# A nanobody on the helical face of a DUF309 protein

The surface this nanobody covers is mostly helical, with a tryptophan and leucines set among charged and polar side chains. It belongs to a DUF309 domain-containing protein from unclassified Anaerolineaceae, of which the sequence may be a single domain. All structures and outcomes here are predictions from a model, untested by experiment.

Target: MTKRKEEVPQEVNDGIRLLNQDQFYEAHEAFETSWRRTQDPSREFYRALLQVSGGFFRLSQGKPQASKEFFTHALKWLALFPSPLLGFNTGILIDDIQKINNEIENGYLDIQELKEMLHLLYKSEMSTQ

Starting nanobody: QVQLQESGGGLVQPGGSLRLSCAASGDVFSIIATGWYRQSPGKQRELVATIIDGEGAYHVYSVKGRFTISRENAKNAWYLQMNSLKPEDTGVYYCHAVDDSYTNSWGQGTQVTVSS

Numbering runs sequentially along each chain, not by an antibody scheme. Each design is built on the best so far, the parent, and compared with it. Mutations are always in the nanobody.

## CDR2 and CDR3 against the helices

Problem 1. In CDR2, T50 rests on target L80 and Y58 on target E44. What do T50→S and Y58→H do?

Solution. The design ranks worse, and its placement on the target is uncertain. Both side chains shrink, so lost packing is plausible, though neither can be blamed alone.

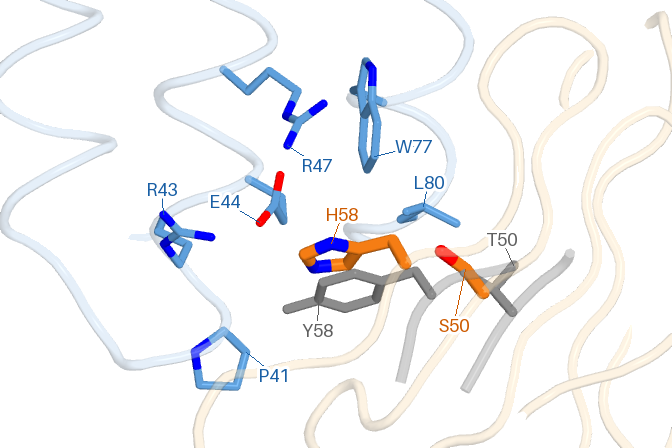
Y58→H and T50→S near target E44, W77 and L80, with old side chains gray, new ones orange and target residues blue. Only one of the repeated predictions is pictured each time, with dashes for its possible hydrogen bonds; only those that persist from model to model count as bonds in the text.

Problem 2. D53 in CDR2 hydrogen-bonds through its backbone to target K76, and V98 in CDR3 touches target A79. How do D53→M and V98→K fare?

Solution. Predicted affinity is far lower, with no reliable pose. Lysine may be too long and charged for a small nonpolar contact, or methionine may unsettle CDR2.

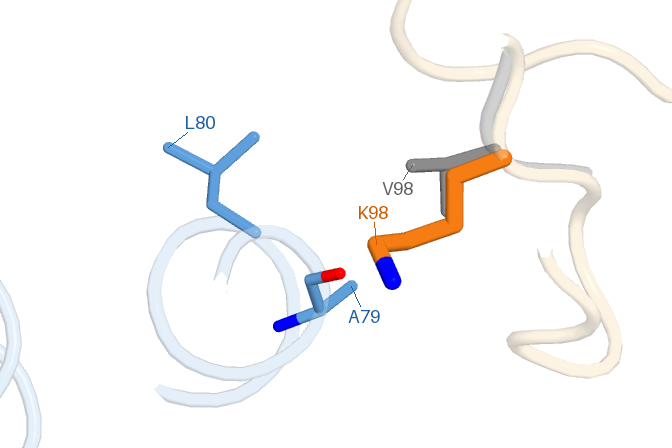
V98→K, laid onto the parent's pose, with target A79 and L80.

Problem 3. Y102 in CDR3 lies across target L75, K76, A79 and Q98. What follows from Y102→T with D53→Q, at the backbone link to K76?

Solution. The pair scores far below the parent and cannot be placed with confidence. Threonine probably cannot span the patch that the ring covers, and glutamine may add to the cost.

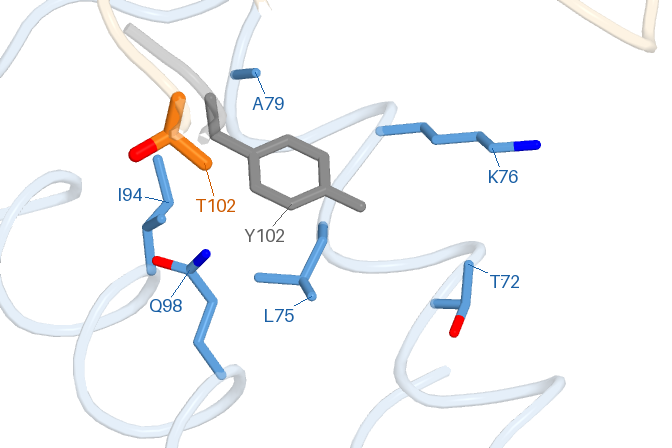
Y102→T, laid onto the parent's pose, with target L75, K76, A79 and Q98.

Problem 4. Y58→F and Y102→W keep aromatic rings beside target E44 and the L75 patch, respectively. How do they compare?

Solution. They rank far worse, leaving the pose unresolved. Aromatic character alone seems insufficient: tryptophan is bulkier than tyrosine, and both mutations remove a hydroxyl.

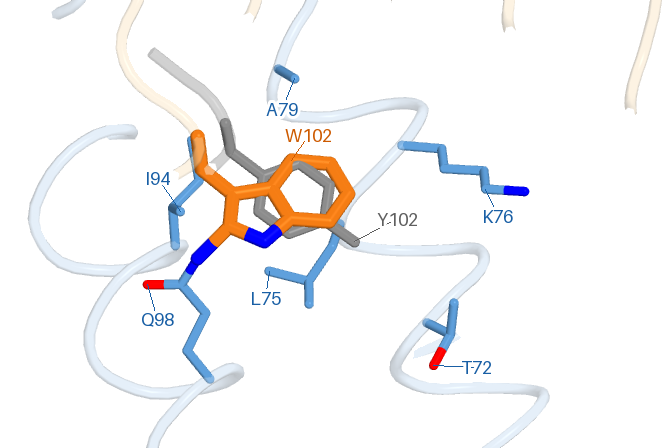
Y102→W with target L75, K76, A79 and Q98.

Problem 5. S101 grazes target Q98, next to Y102 on its patch. What happens with S101→G and Y102→S?

Solution. The design falls far below the parent, without a dependable binding mode. Serine gives up the ring's surface, and glycine may loosen CDR3.

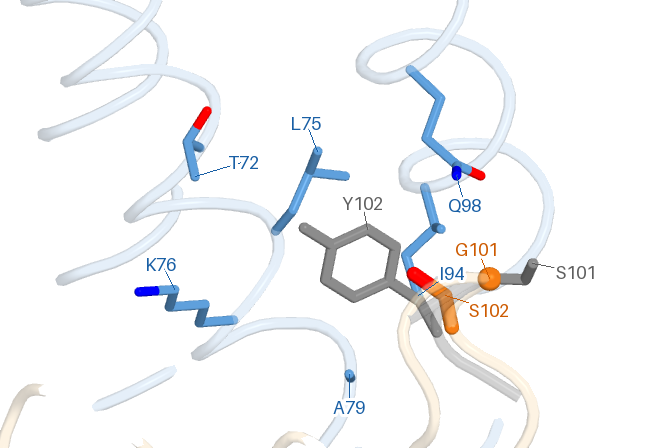
Y102→S and S101→G, laid onto the parent's pose, with target L75, K76, A79 and Q98.

## The periphery and the E44 edge

Problem 6. Neither F29 in CDR1 nor T103 in CDR3 touches the target consistently. What is the effect of F29→S and T103→R?

Solution. This design ranks better and becomes the parent. The new residues also lack steady contacts, so the contacts do not explain the gain.

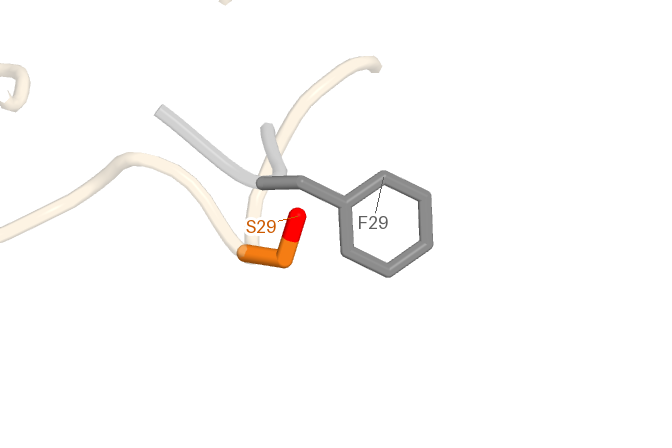
F29→S, with no target residue near enough to draw.

Problem 7. I52 in CDR2 sits against target K76, W77 and L80, while Y58 now touches W77 as well as E44. What about I52→L and Y58→K?

Solution. Predicted affinity is much lower, and no trustworthy pose emerges. Lysine might be expected to suit E44, but the pair shows no benefit. Leucine branches differently from isoleucine and may fit this spot poorly.

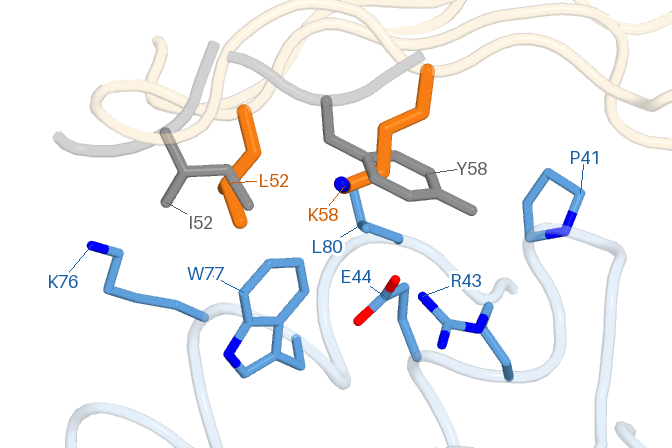
I52→L and Y58→K with target E44, K76, W77 and L80.

Problem 8. Y58→D replaces the ring on target E44 and W77 with a short acid, and D99→N neutralizes a CDR3 residue with no steady contact. How does this rank?

Solution. It ranks far better and is the new parent. Neither D58 nor N99 holds a contact, but their surroundings change. Nanobody E55 gains a salt bridge to target K76, H59 meets target W77, and framework L47 takes over from V60 on target P41. Removing the ring may let CDR2 settle differently, although D99→N could share the credit.

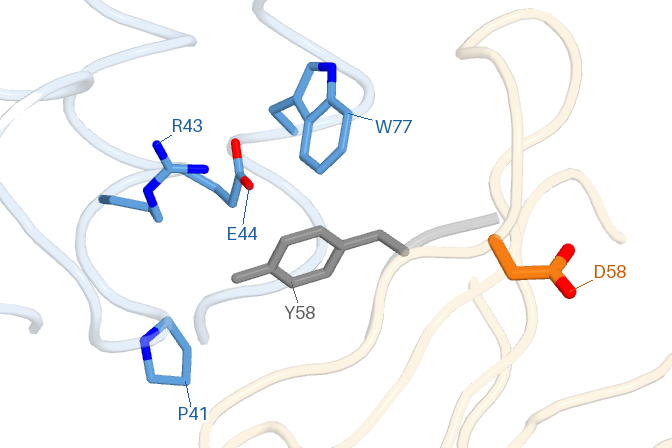
Y58→D with target P41, R43, E44 and W77.

## Around K76, W77 and L80

Problem 9. D53 still has its backbone bond to target K76, and S101 brushes target Q98. What do D53→W and S101→T bring?

Solution. The result scores far below the parent, with no convincing pose. Tryptophan is much the larger change and may distort the CDR2 turn, but it is not tested alone.

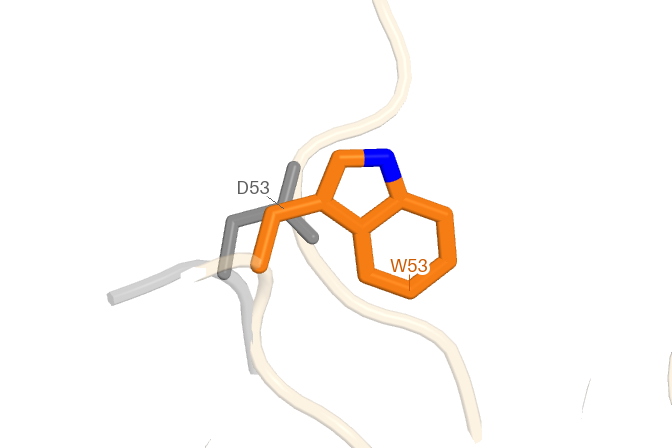
D53→W, laid onto the parent's pose, with no target residue near enough to draw.

Problem 10. T50 now only skims target L80, while I52 contacts K76, W77 and L80. How does T50→I with I52→V compare?

Solution. Predicted affinity is lower. I50 packs against L80, but V52 loses it while keeping K76 and W77. Reaching L80 from position 50 apparently does not make up for the shorter residue at 52.

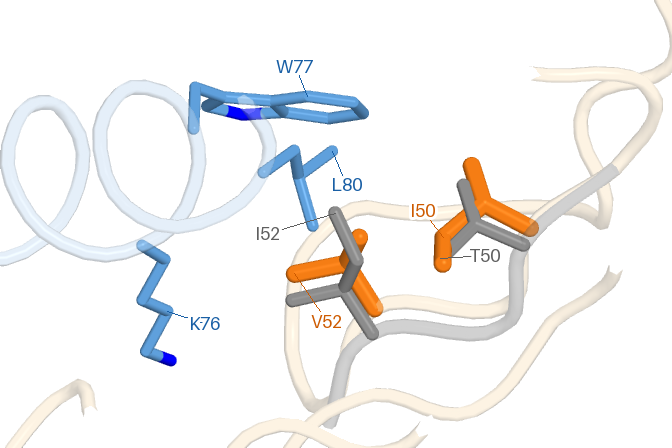
I52→V and T50→I with target K76, W77 and L80.

Problem 11. T50→A trims the residue skimming target L80, and D53→E lengthens the acid whose backbone bonds to K76. What results?

Solution. The design ranks far worse. A50 touches L80 and E53 keeps the backbone bond, yet nanobody E55 loses its salt bridge to K76 and its packing on target H73 and K76. A small disturbance of the loop may be enough to displace E55.

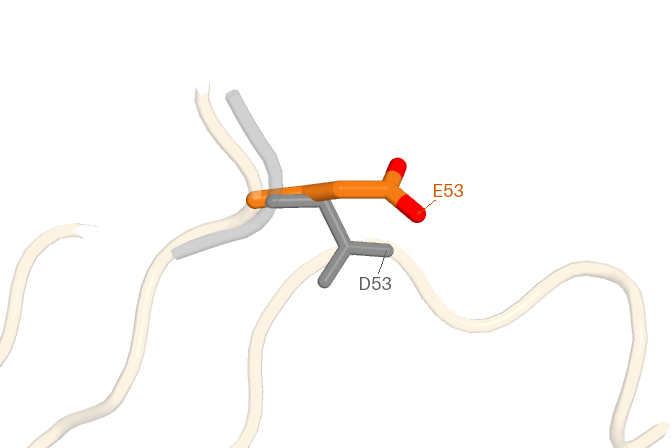
D53→E, with no target residue near enough to draw.

Problem 12. I32 in CDR1 lightly touches target K76, which is also part of Y102's patch. What do I32→Y and Y102→F do?

Solution. Together they score below the parent. Y32 packs on K76 and hydrogen-bonds to its backbone, but F102 retains only L75, A79 and Q98, and nanobody V98 leaves A79. The added ring may crowd CDR3, or the missing hydroxyl may matter.

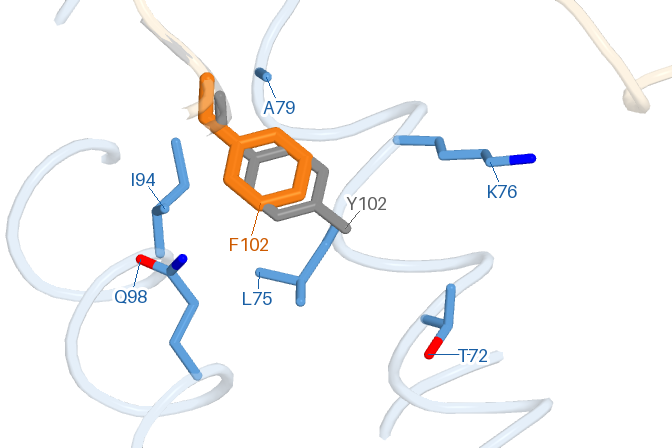
Y102→F with target L75, K76, A79 and Q98.

## The A79 and H73 flanks

Problem 13. N104 in CDR3 grazes target A79, near Y102 on the L75 patch. How do Y102→E and N104→Y fare?

Solution. Predicted affinity drops steeply, and the pose is undetermined. Glutamate likely suits L75 and A79 poorly, and a tyrosine farther along does not rescue the design.

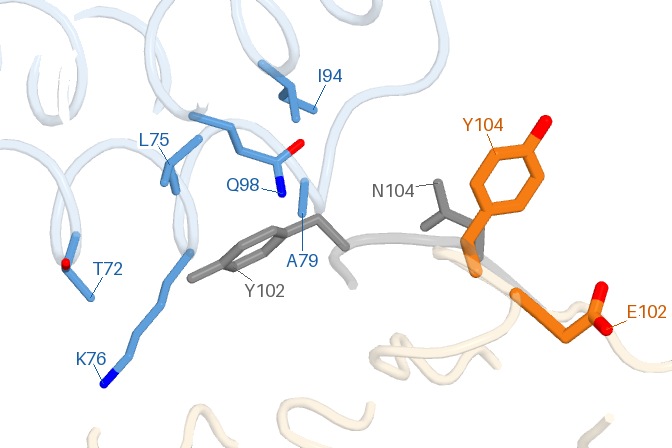
Y102→E and N104→Y, laid onto the parent's pose, with target L75, K76, A79 and Q98.

Problem 14. G54 in CDR2 just reaches target H73 and K76, as N104 just reaches A79. What follows from G54→V and N104→P?

Solution. The pair ranks far worse. V54 packs on H73, K76 and W77, while P104 has no steady contact. Nanobody Y37, T50 and Y61 gain packing, but E55 loses its H73 hydrogen bond and K76 salt bridge. Valine may be taking room that E55 needs.

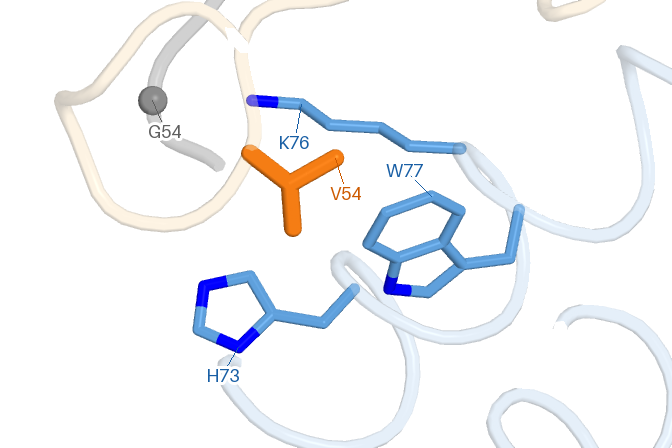
G54→V with target H73, K76 and W77.

Problem 15. I32 and G54 both lie at the edge of target K76. What is the effect of I32→L and G54→A?

Solution. This design lands far below the parent. L32 makes no lasting contact, A54 meets W77 and T50 meets L80. E55 again loses its salt bridge, along with a hydrogen bond to W77, suggesting that even a methyl at 54 disturbs it.

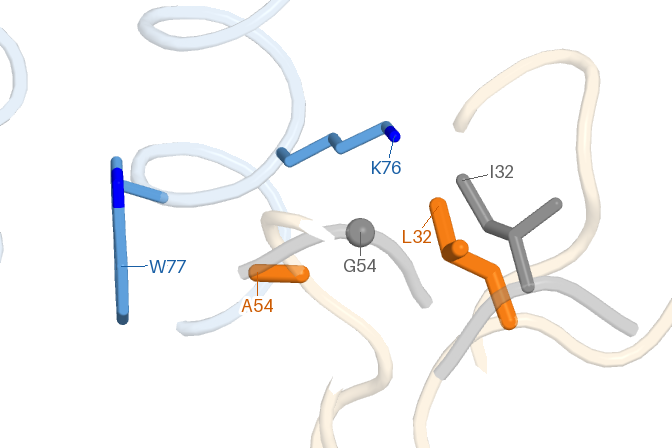
G54→A and I32→L with target K76 and W77.

Problem 16. I32→V shortens a residue brushing target K76, and I52→Q puts an amide at the contact with K76, W77 and L80. How do they rank?

Solution. They rank far worse, and the model cannot settle on a pose. A polar group probably suits W77 and L80 badly, though valine may contribute.

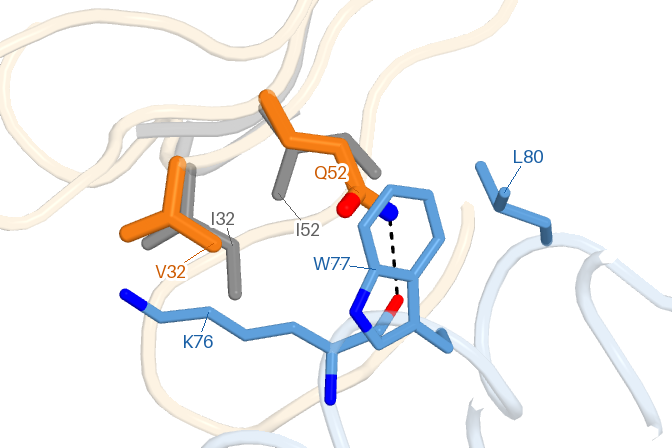
I52→Q and I32→V with target K76, W77 and L80.

Problem 17. R103→T restores the starting residue at a position without steady contact, and N104→H adds a ring beside target A79. What happens?

Solution. Predicted affinity is far lower. T103 stays out of contact, while H104 hydrogen-bonds to A79's backbone and packs on target F81 and P82. The nanobody shifts, bringing Y37 onto P82 but breaking D53's bond to K76 and E55's contacts with H73. The gains on one flank seem to come at the other's expense.

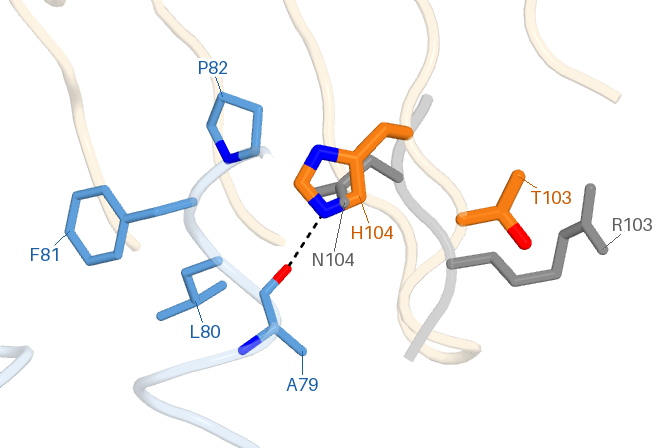
N104→H and R103→T with target A79, L80, F81 and P82.

Problem 18. D53→L and G54→W place nonpolar bulk where the CDR2 turn bonds to target K76 and brushes H73. What is the outcome?

Solution. The design scores far below the parent and has no credible pose. The turn probably cannot accommodate these residues, consistent with the other replacements at both positions.

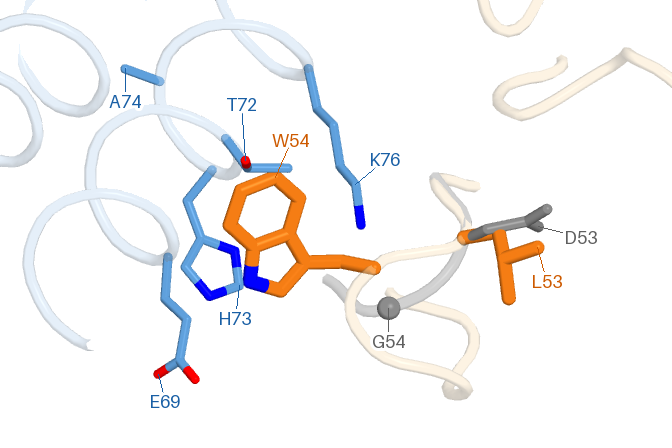
G54→W and D53→L, laid onto the parent's pose, with target T72, H73 and K76.

## The whole interface

The best is design 8, carrying F29→S, Y58→D, D99→N and T103→R. It ranks far better than the start, and its predicted interface is confident.

Final nanobody: QVQLQESGGGLVQPGGSLRLSCAASGDVSSIIATGWYRQSPGKQRELVATIIDGEGADHVYSVKGRFTISRENAKNAWYLQMNSLKPEDTGVYYCHAVNDSYRNSWGQGTQVTVSS

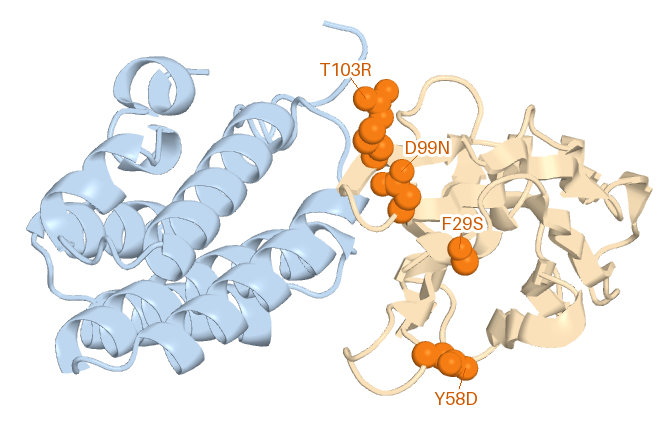
The final complex, with the target pale blue, the nanobody pale orange and side chains that differ from the start as orange spheres.

The predictions favor a binder centered on target K76, W77 and L80. They prefer isoleucine at nanobody position 52 to pack on these residues, followed by D53, whose backbone bonds to K76, and glycine at 54. The acid of E55 pairs with K76 and hydrogen-bonds to H73 and W77. In CDR3 they favor tyrosine at 102 across target L75, K76, A79 and Q98, with the small nonpolar V98 on A79.

Around this center, nanobody Y37 bonds to the backbone of target L80, H59 rests on W77, L47 and Y61 cover P41, and Y61 bonds to E44. Aspartate at 58 is favored, at least alongside N99.

Because the mutations come in pairs, these preferences are inferences. The predictions argue against replacing I52, D53 or Y102, even conservatively, against adding a side chain at 54, and against new contacts that pull E55 away from K76 and H73.